The target was an anti-anti-sigma factor from Gammaproteobacteria. Its binding site was a mostly helical surface, with hydrophobic side chains set among polar and charged ones.

Target sequence: MTIHAVTDDKIATITLGSTFDFSAVEEFRKAYSSQTAKEYIVDFRDTEYMDSSGLGMLLNMKRHLEGAAEKISLINCRTQVKKILLISRFEQKFHIT

Starting minibinder, 63 residues: RKLSKSQRIYYRRFKRRLRKRFGGEIQSPEQKKVFEEAEERIEELVLELKSDEEAEELLKLLQ

Here is the predicted structure of the unmutated complex.
Amino acid sequence: MTIHAVTDDKIATITLGSTFDFSAVEEFRKAYSSQTAKEYIVDFRDTEYMDSSGLGMLLNMKRHLEGAAEKISLINCRTQVKKILLISRFEQKFHIT
Amino acid sequence: RKLSKSQRIYYRRFKRRLRKRFGGEIQSPEQKKVFEEAEERIEELVLELKSDEEAEELLKLLQ
């Protein structure tokens, strides 16, 4: 298991593994759906690779959290991940730092 | 709601790449939702693309 989540003071932080692709769908869903928070942080510090299914996973998360989460942030994105997020215009839907 | 000729070509290429890569791997309802969200974003992106360069870069990332 490579994805884990912790919630502190209404902020849930979900730390991803080295790859964020179709193999992680259920693990990612369990990570964010098991938290109750107002702000969600997806931490890409260890993530070296993401593909288009990762985009779908983030959008699915956002739809799932509509009405509960006030903000979803994507942090510590490395070059490959950041490039995919920016060309896909994800800064329109997520706070990217 | 009508795509231009160029937009339609890229839309078809994007959907074909996405289906080829992931269409046969869907085995759960959650995987299906993830695939559908990715398809929907691609459809939105086709309407937002400003240049062939942006389209080619996105296609490269979908390999």

The binder's second helix ran across the site, from target Phe22 and Val25, past Leu59, Asn60 and Arg63, to Arg89 and Lys93. Its first helix met target Phe22 and Asp51, and its third lay against target Ile87.

Every structure and binding outcome here came from prediction, with nothing measured. Each trial altered the best design so far, called the reference, and was compared with it.

## Trial 1: K33E

With K33E, the design was predicted to bind better and became the reference. Lys33, in helix 2, had only grazed target Asn60, whereas glutamate hydrogen-bonded to both Asn60 and His64. These bonds probably outweighed the contacts that binder Glu30 lost with target Val25 and Asn60.

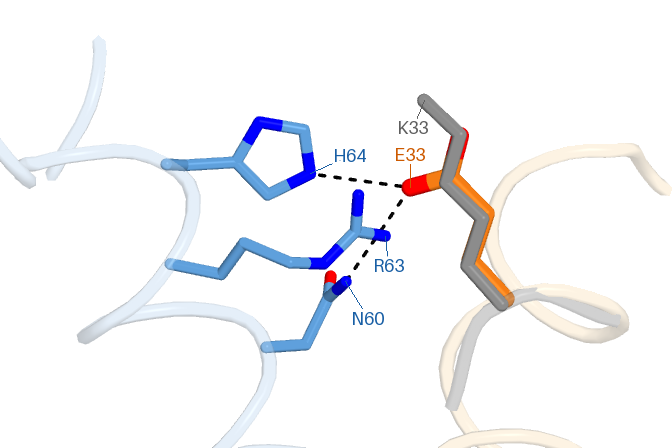
K33E, with the old side chain gray, the new one orange, and target Asn60, Arg63 and His64 blue. Only one of the repeated predictions is pictured each time, with dashes for its possible hydrogen bonds; the description keeps to bonds found in a majority of the models.

## Trial 2: F22K, R41H, L45Y

Together, F22K, R41H and L45Y gave a weaker predicted binder and were dropped. Binder Phe22 had rested against target Phe22, Asp51 and Ser53, while binder Arg41 and Leu45 had both met target Ser88. Losing the aromatic packing may have hurt, but no reliable pose emerged to show what happened.

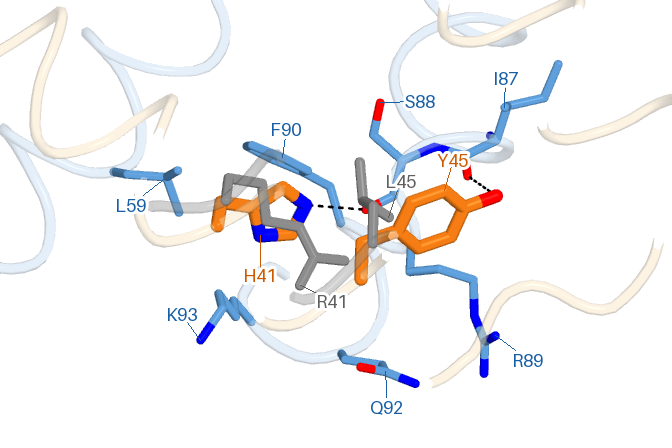
R41H and L45Y near target Leu59, Ser88, Arg89 and Phe90.

## Trial 3: E48Q

The modelled interface improved with E48Q, which was kept. In helix 2, Glu48 had formed a salt bridge with target Arg89. Glutamine still lay against that arginine, made a backbone hydrogen bond to it and also bonded to target Gln92, which may have more than repaid the lost charge pair.

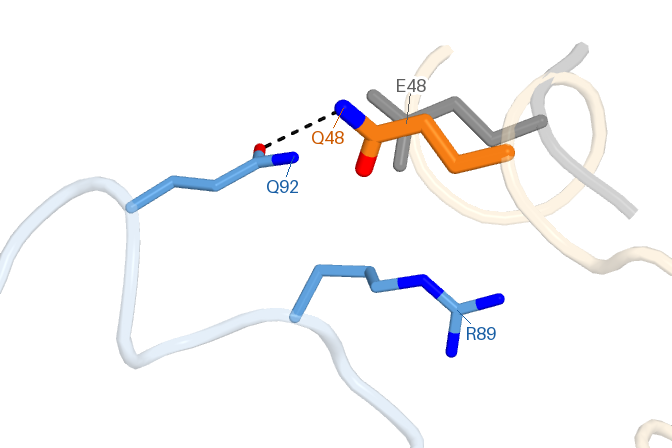
E48Q beside target Arg89 and Gln92.

## Trial 4: Q31A

Q31A was expected to give a much weaker binder and was rejected. Gln31, early in helix 2, had covered target Phe22 and Val25. The variant could not be placed with confidence, but alanine was plausibly too short to cover this hydrophobic patch.

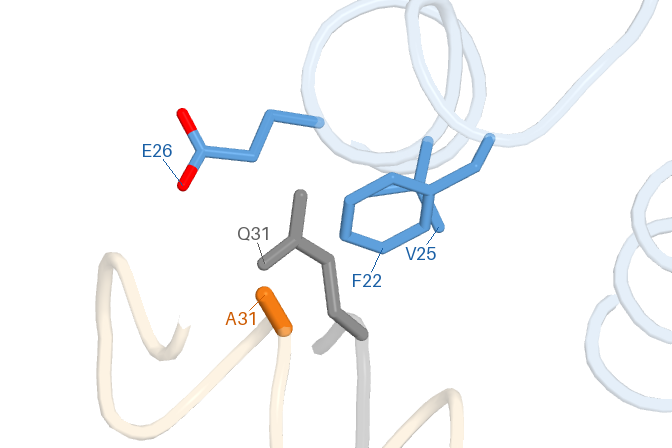
Q31A with target Phe22, Val25 and Glu26.

## Trial 5: F22Y, R41M, E57K

The combination of F22Y, R41M and E57K was predicted to bind better, and all three were carried forward. Tyr22, in helix 1, preserved the ring packing and added a hydrogen bond to target Asp51. Met41, in helix 2, gave up arginine's bond to the target Ser88 backbone but contacted Leu55 and Phe90 as well as Leu59, a hydrophobic cluster likely to suit methionine. Binder Lys57 touched target Ile87 as glutamate had. No single change could be credited.

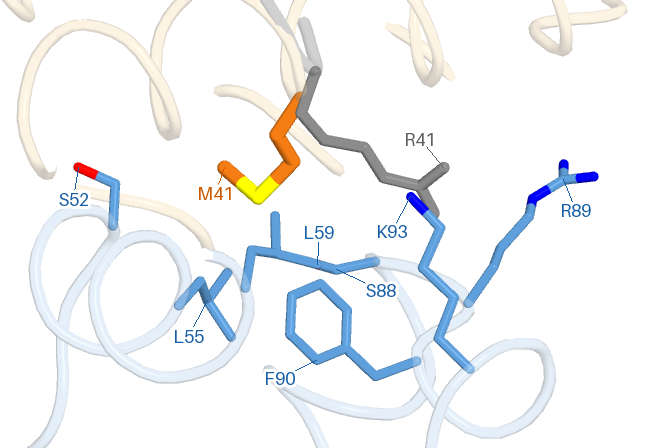
R41M among target Leu55, Leu59, Ser88 and Phe90.

## Trial 6: Y22M, E37G, E44Q

Under Y22M, E37G and E44Q, the modelled interface deteriorated sharply, so the reference stood. The changes removed the tyrosine that bonded to target Asp51 and the acids that paired with target Arg63 and Lys93. Glycine may also have destabilized helix 2. There was no dependable pose, and these possible causes could not be separated.

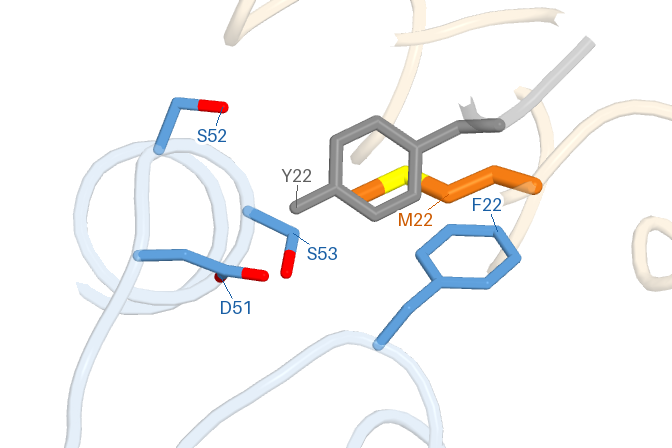
Y22M near target Phe22, Asp51, Ser52 and Ser53.

## Trial 7: Y22H, E33Q

A design carrying Y22H and E33Q was predicted to bind far worse and was discarded. Histidine still met target Phe22 but hydrogen-bonded to Ser52 in place of Asp51. Binder Gln33 lost glutamate's salt bridge to target Arg29 and its bond to His64. Either change could have been costly.

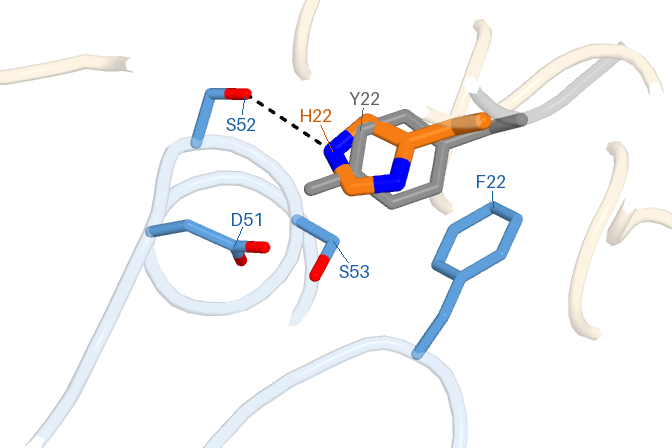
Y22H with target Phe22, Asp51, Ser52 and Ser53.

## Trial 8: E25K, Q31G, E37D

E25K, Q31G and E37D produced a much weaker predicted binder and were not retained. Binder Lys25 stayed against target Phe22, and binder Asp37 kept its links to target Asn60 and Arg63 while losing Leu59. Gly31, however, left target Phe22 and Val25 nearly untouched. Given the alanine result, it was the likeliest cause.

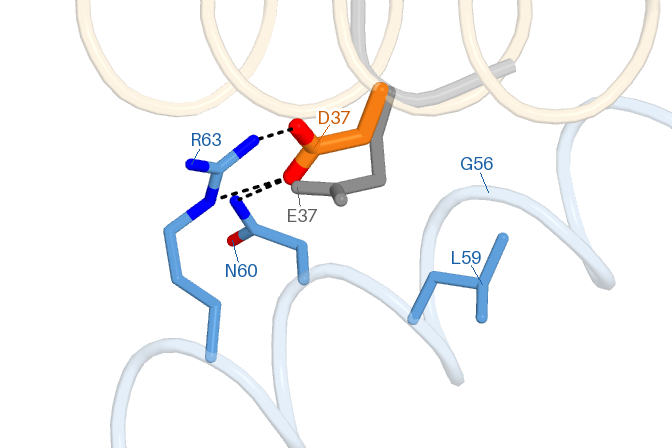
E37D beside target Leu59, Asn60 and Arg63.

## Trial 9: E40R, L62V

The modelled interface deteriorated with E40R and L62V, leaving the reference unchanged. Arg40, in helix 2, replaced a salt bridge to target Arg63 with two neighboring positive charges. In helix 3, the shorter Val62 lost target Leu55 and scarcely reached Ser52. Both repulsion and lost packing may have contributed.

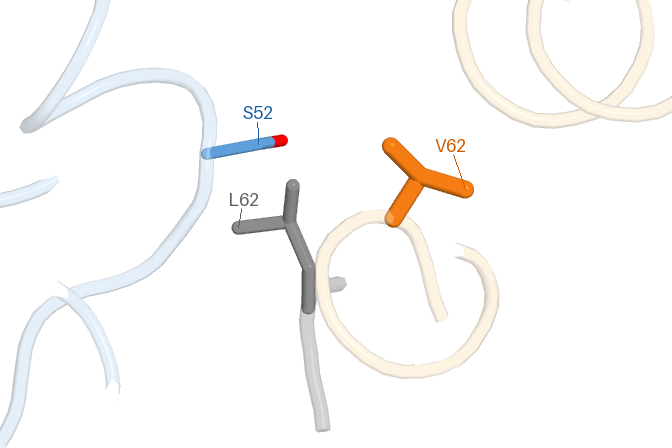
L62V near target Ser52, with the old binder overlaid on the new pose.

## Trial 10: S28K, E40W, L45Y

With S28K, E40W and L45Y, the design was predicted to bind far worse and was set aside. Lys28, in a binder loop, gained a salt bridge to target Glu26, and binder Tyr45 reached target Arg89. But binder Trp40 could only lean on target Arg63, and binder Arg21 lost its bonds to target Tyr49 and Asp51. The new contacts apparently did not compensate.

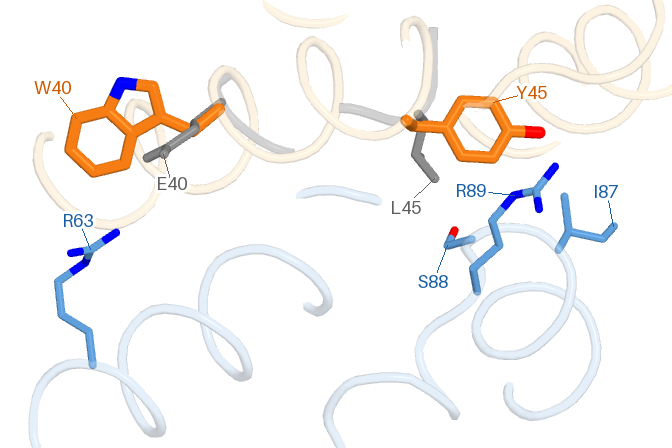
L45Y and E40W with target Arg63, Ser88 and Arg89.

## Trial 11: E37R

E37R was expected to weaken binding and was not kept. From the middle of helix 2, arginine touched more of the target than glutamate had and still bonded to target Asn60. Yet it put a positive charge beside target Arg63 where a salt bridge had been, suggesting that charge mattered more here than extra packing.

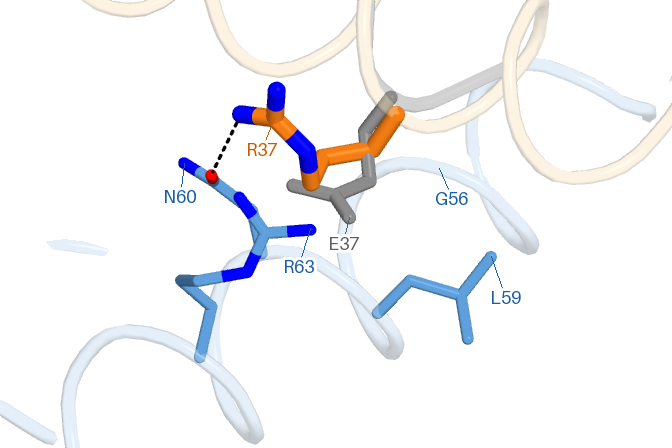
E37R among target Gly56, Leu59, Asn60 and Arg63.

## Trial 12: Q31M

Q31M left predicted binding about the same, and the reference kept glutamine. Methionine, of similar length, covered target Phe22 and Val25 just as glutamine had. This suggested that the position depended more on size and fit than on the amide group.

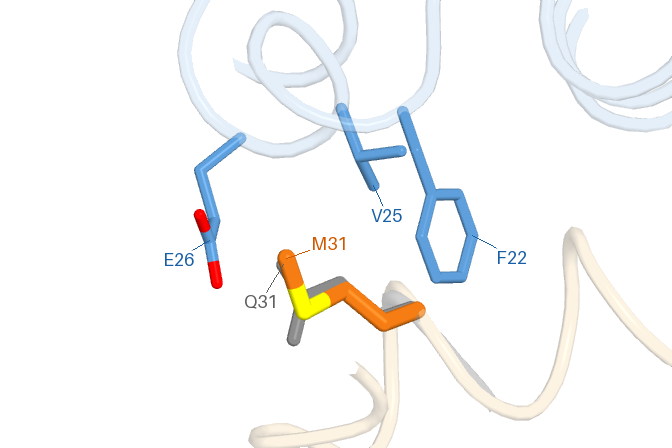
Q31M beside target Phe22, Val25 and Glu26.

## Trial 13: A38M

A38M was expected to make a stronger binder and entered the reference. Ala38, in helix 2, had hardly reached target Ser52 and Gly56. Methionine settled against target Ser52 and Ser53, probably filling space over these small residues, and binder Tyr22 gained a bond to that same Ser52. The gain came despite helix 3 losing some contact with target Ile87 and Leu55.

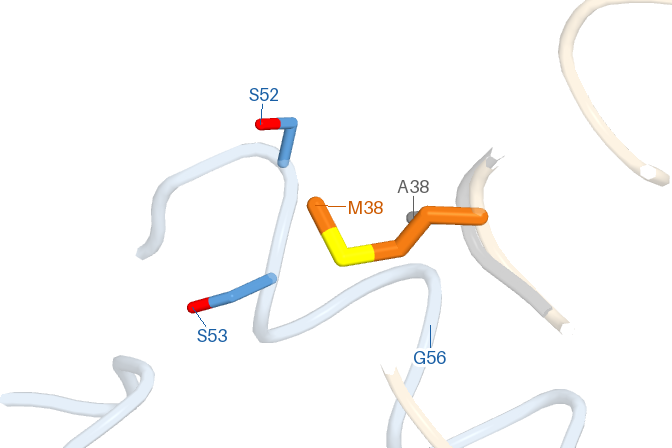
A38M with target Ser52, Ser53 and Gly56.

## Trial 14: Q31W

The modelled interface deteriorated greatly with Q31W, which was rejected. Tryptophan retained contact with target Phe22 but lost Val25, and binder Ser28 lost its hydrogen bond to target Glu26. The rigid ring was probably too bulky for a place that accepted glutamine or methionine.

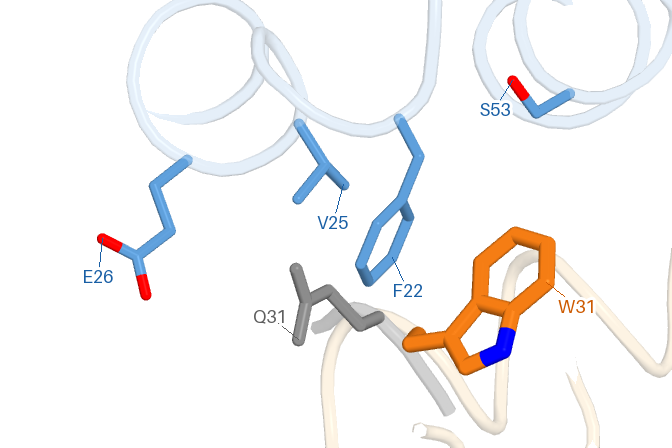
Q31W near target Phe22, Val25, Glu26 and Ser53.

## Trial 15: E30Y

The E30Y variant was predicted to bind worse, so glutamate stayed. Early in helix 2, Glu30 had lain against target Arg29, close to the like-charged Glu26. Tyrosine removed that apparent repulsion and touched both residues, so the contacts did not explain the outcome.

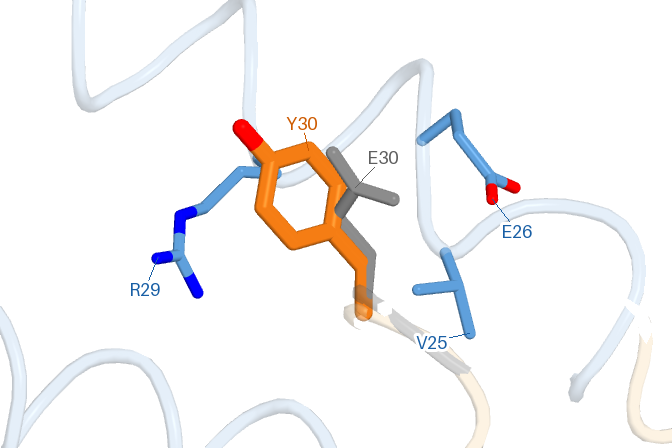
E30Y with target Val25, Glu26 and Arg29.

## Trial 16: E44D, E54G

E44D and E54G together made little difference to predicted binding and were not adopted. Binder Asp44 maintained the salt bridge to target Lys93, while Gly54, in helix 3, lost the one to target Arg89. The latter pair seemed dispensable, at least in this combination.

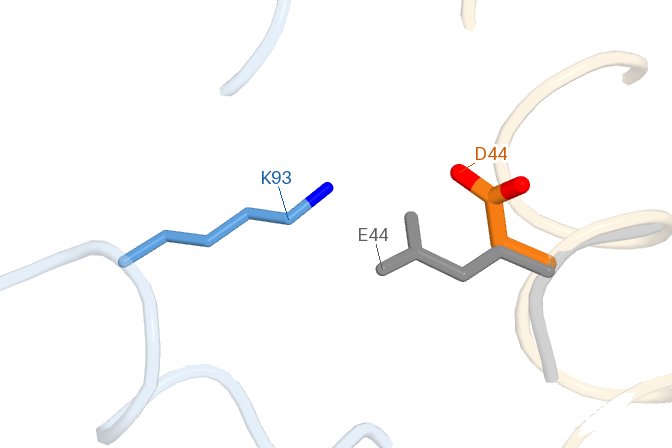
E44D beside target Lys93.

## Trial 17: E37D, L61I

With E37D and L61I, the modelled interface improved, and both were kept. Binder Asp37 packed less widely than glutamate but held its bonds to target Asn60 and Arg63. In helix 3, Leu61 had only brushed target Ile87, whereas isoleucine nestled against Ser52, Ile84 and Ile87. Binder Tyr22 and Gln31 also gained hydrogen bonds to the target backbone. The added packing was a plausible benefit, though neither change was tested alone.

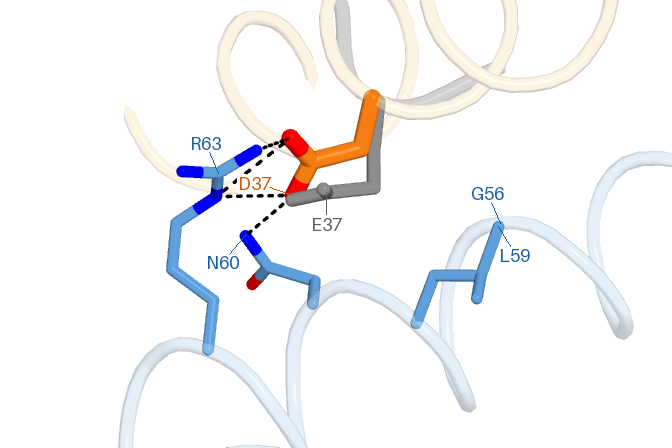
E37D with target Gly56, Leu59, Asn60 and Arg63.

## The resulting design

The best design carried F22Y, K33E, E37D, A38M, R41M, E48Q, E57K and L61I. It was predicted to bind far better than the start, with a confidently modelled interface.

Final sequence: RKLSKSQRIYYRRFKRRLRKRYGGEIQSPEQKEVFEDMEEMIEELVLQLKSDEEAEKLLKILQ

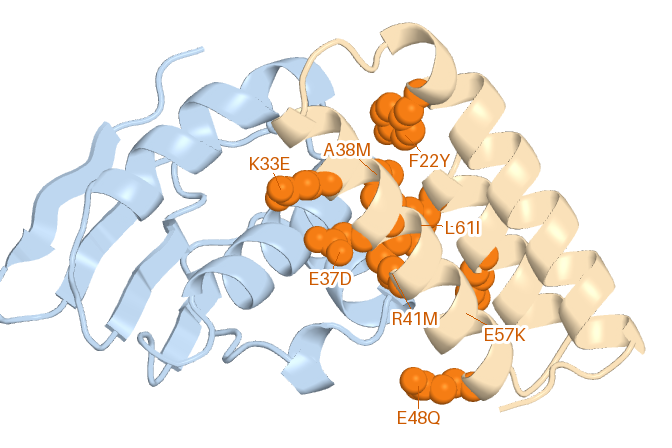
The whole complex, with the target pale blue, the binder pale orange and side chains that differ from the start as orange spheres.

The predictions favored a second helix that matched the target's chemistry along its length. Its packing came from a medium-sized, flexible side chain at 31 and valine at 34 over target Phe22 and Val25, and from methionine at 38 over target Ser52 and Ser53. Acids at binder positions 33, 37, 40 and 44 answered target Arg29, Arg63 and Lys93, although neutral glutamine was preferred at 48. Within combined changes, the predictions also favored binder Tyr22 beside target Asp51, and binder Met41 and Ile61 against hydrophobic patches.

They disfavored very small or bulky residues at binder position 31, positive charge at 37 and tyrosine at 30. Combinations that removed the acid at 40, or put lysine, methionine or histidine at 22, were also predicted to bind worse.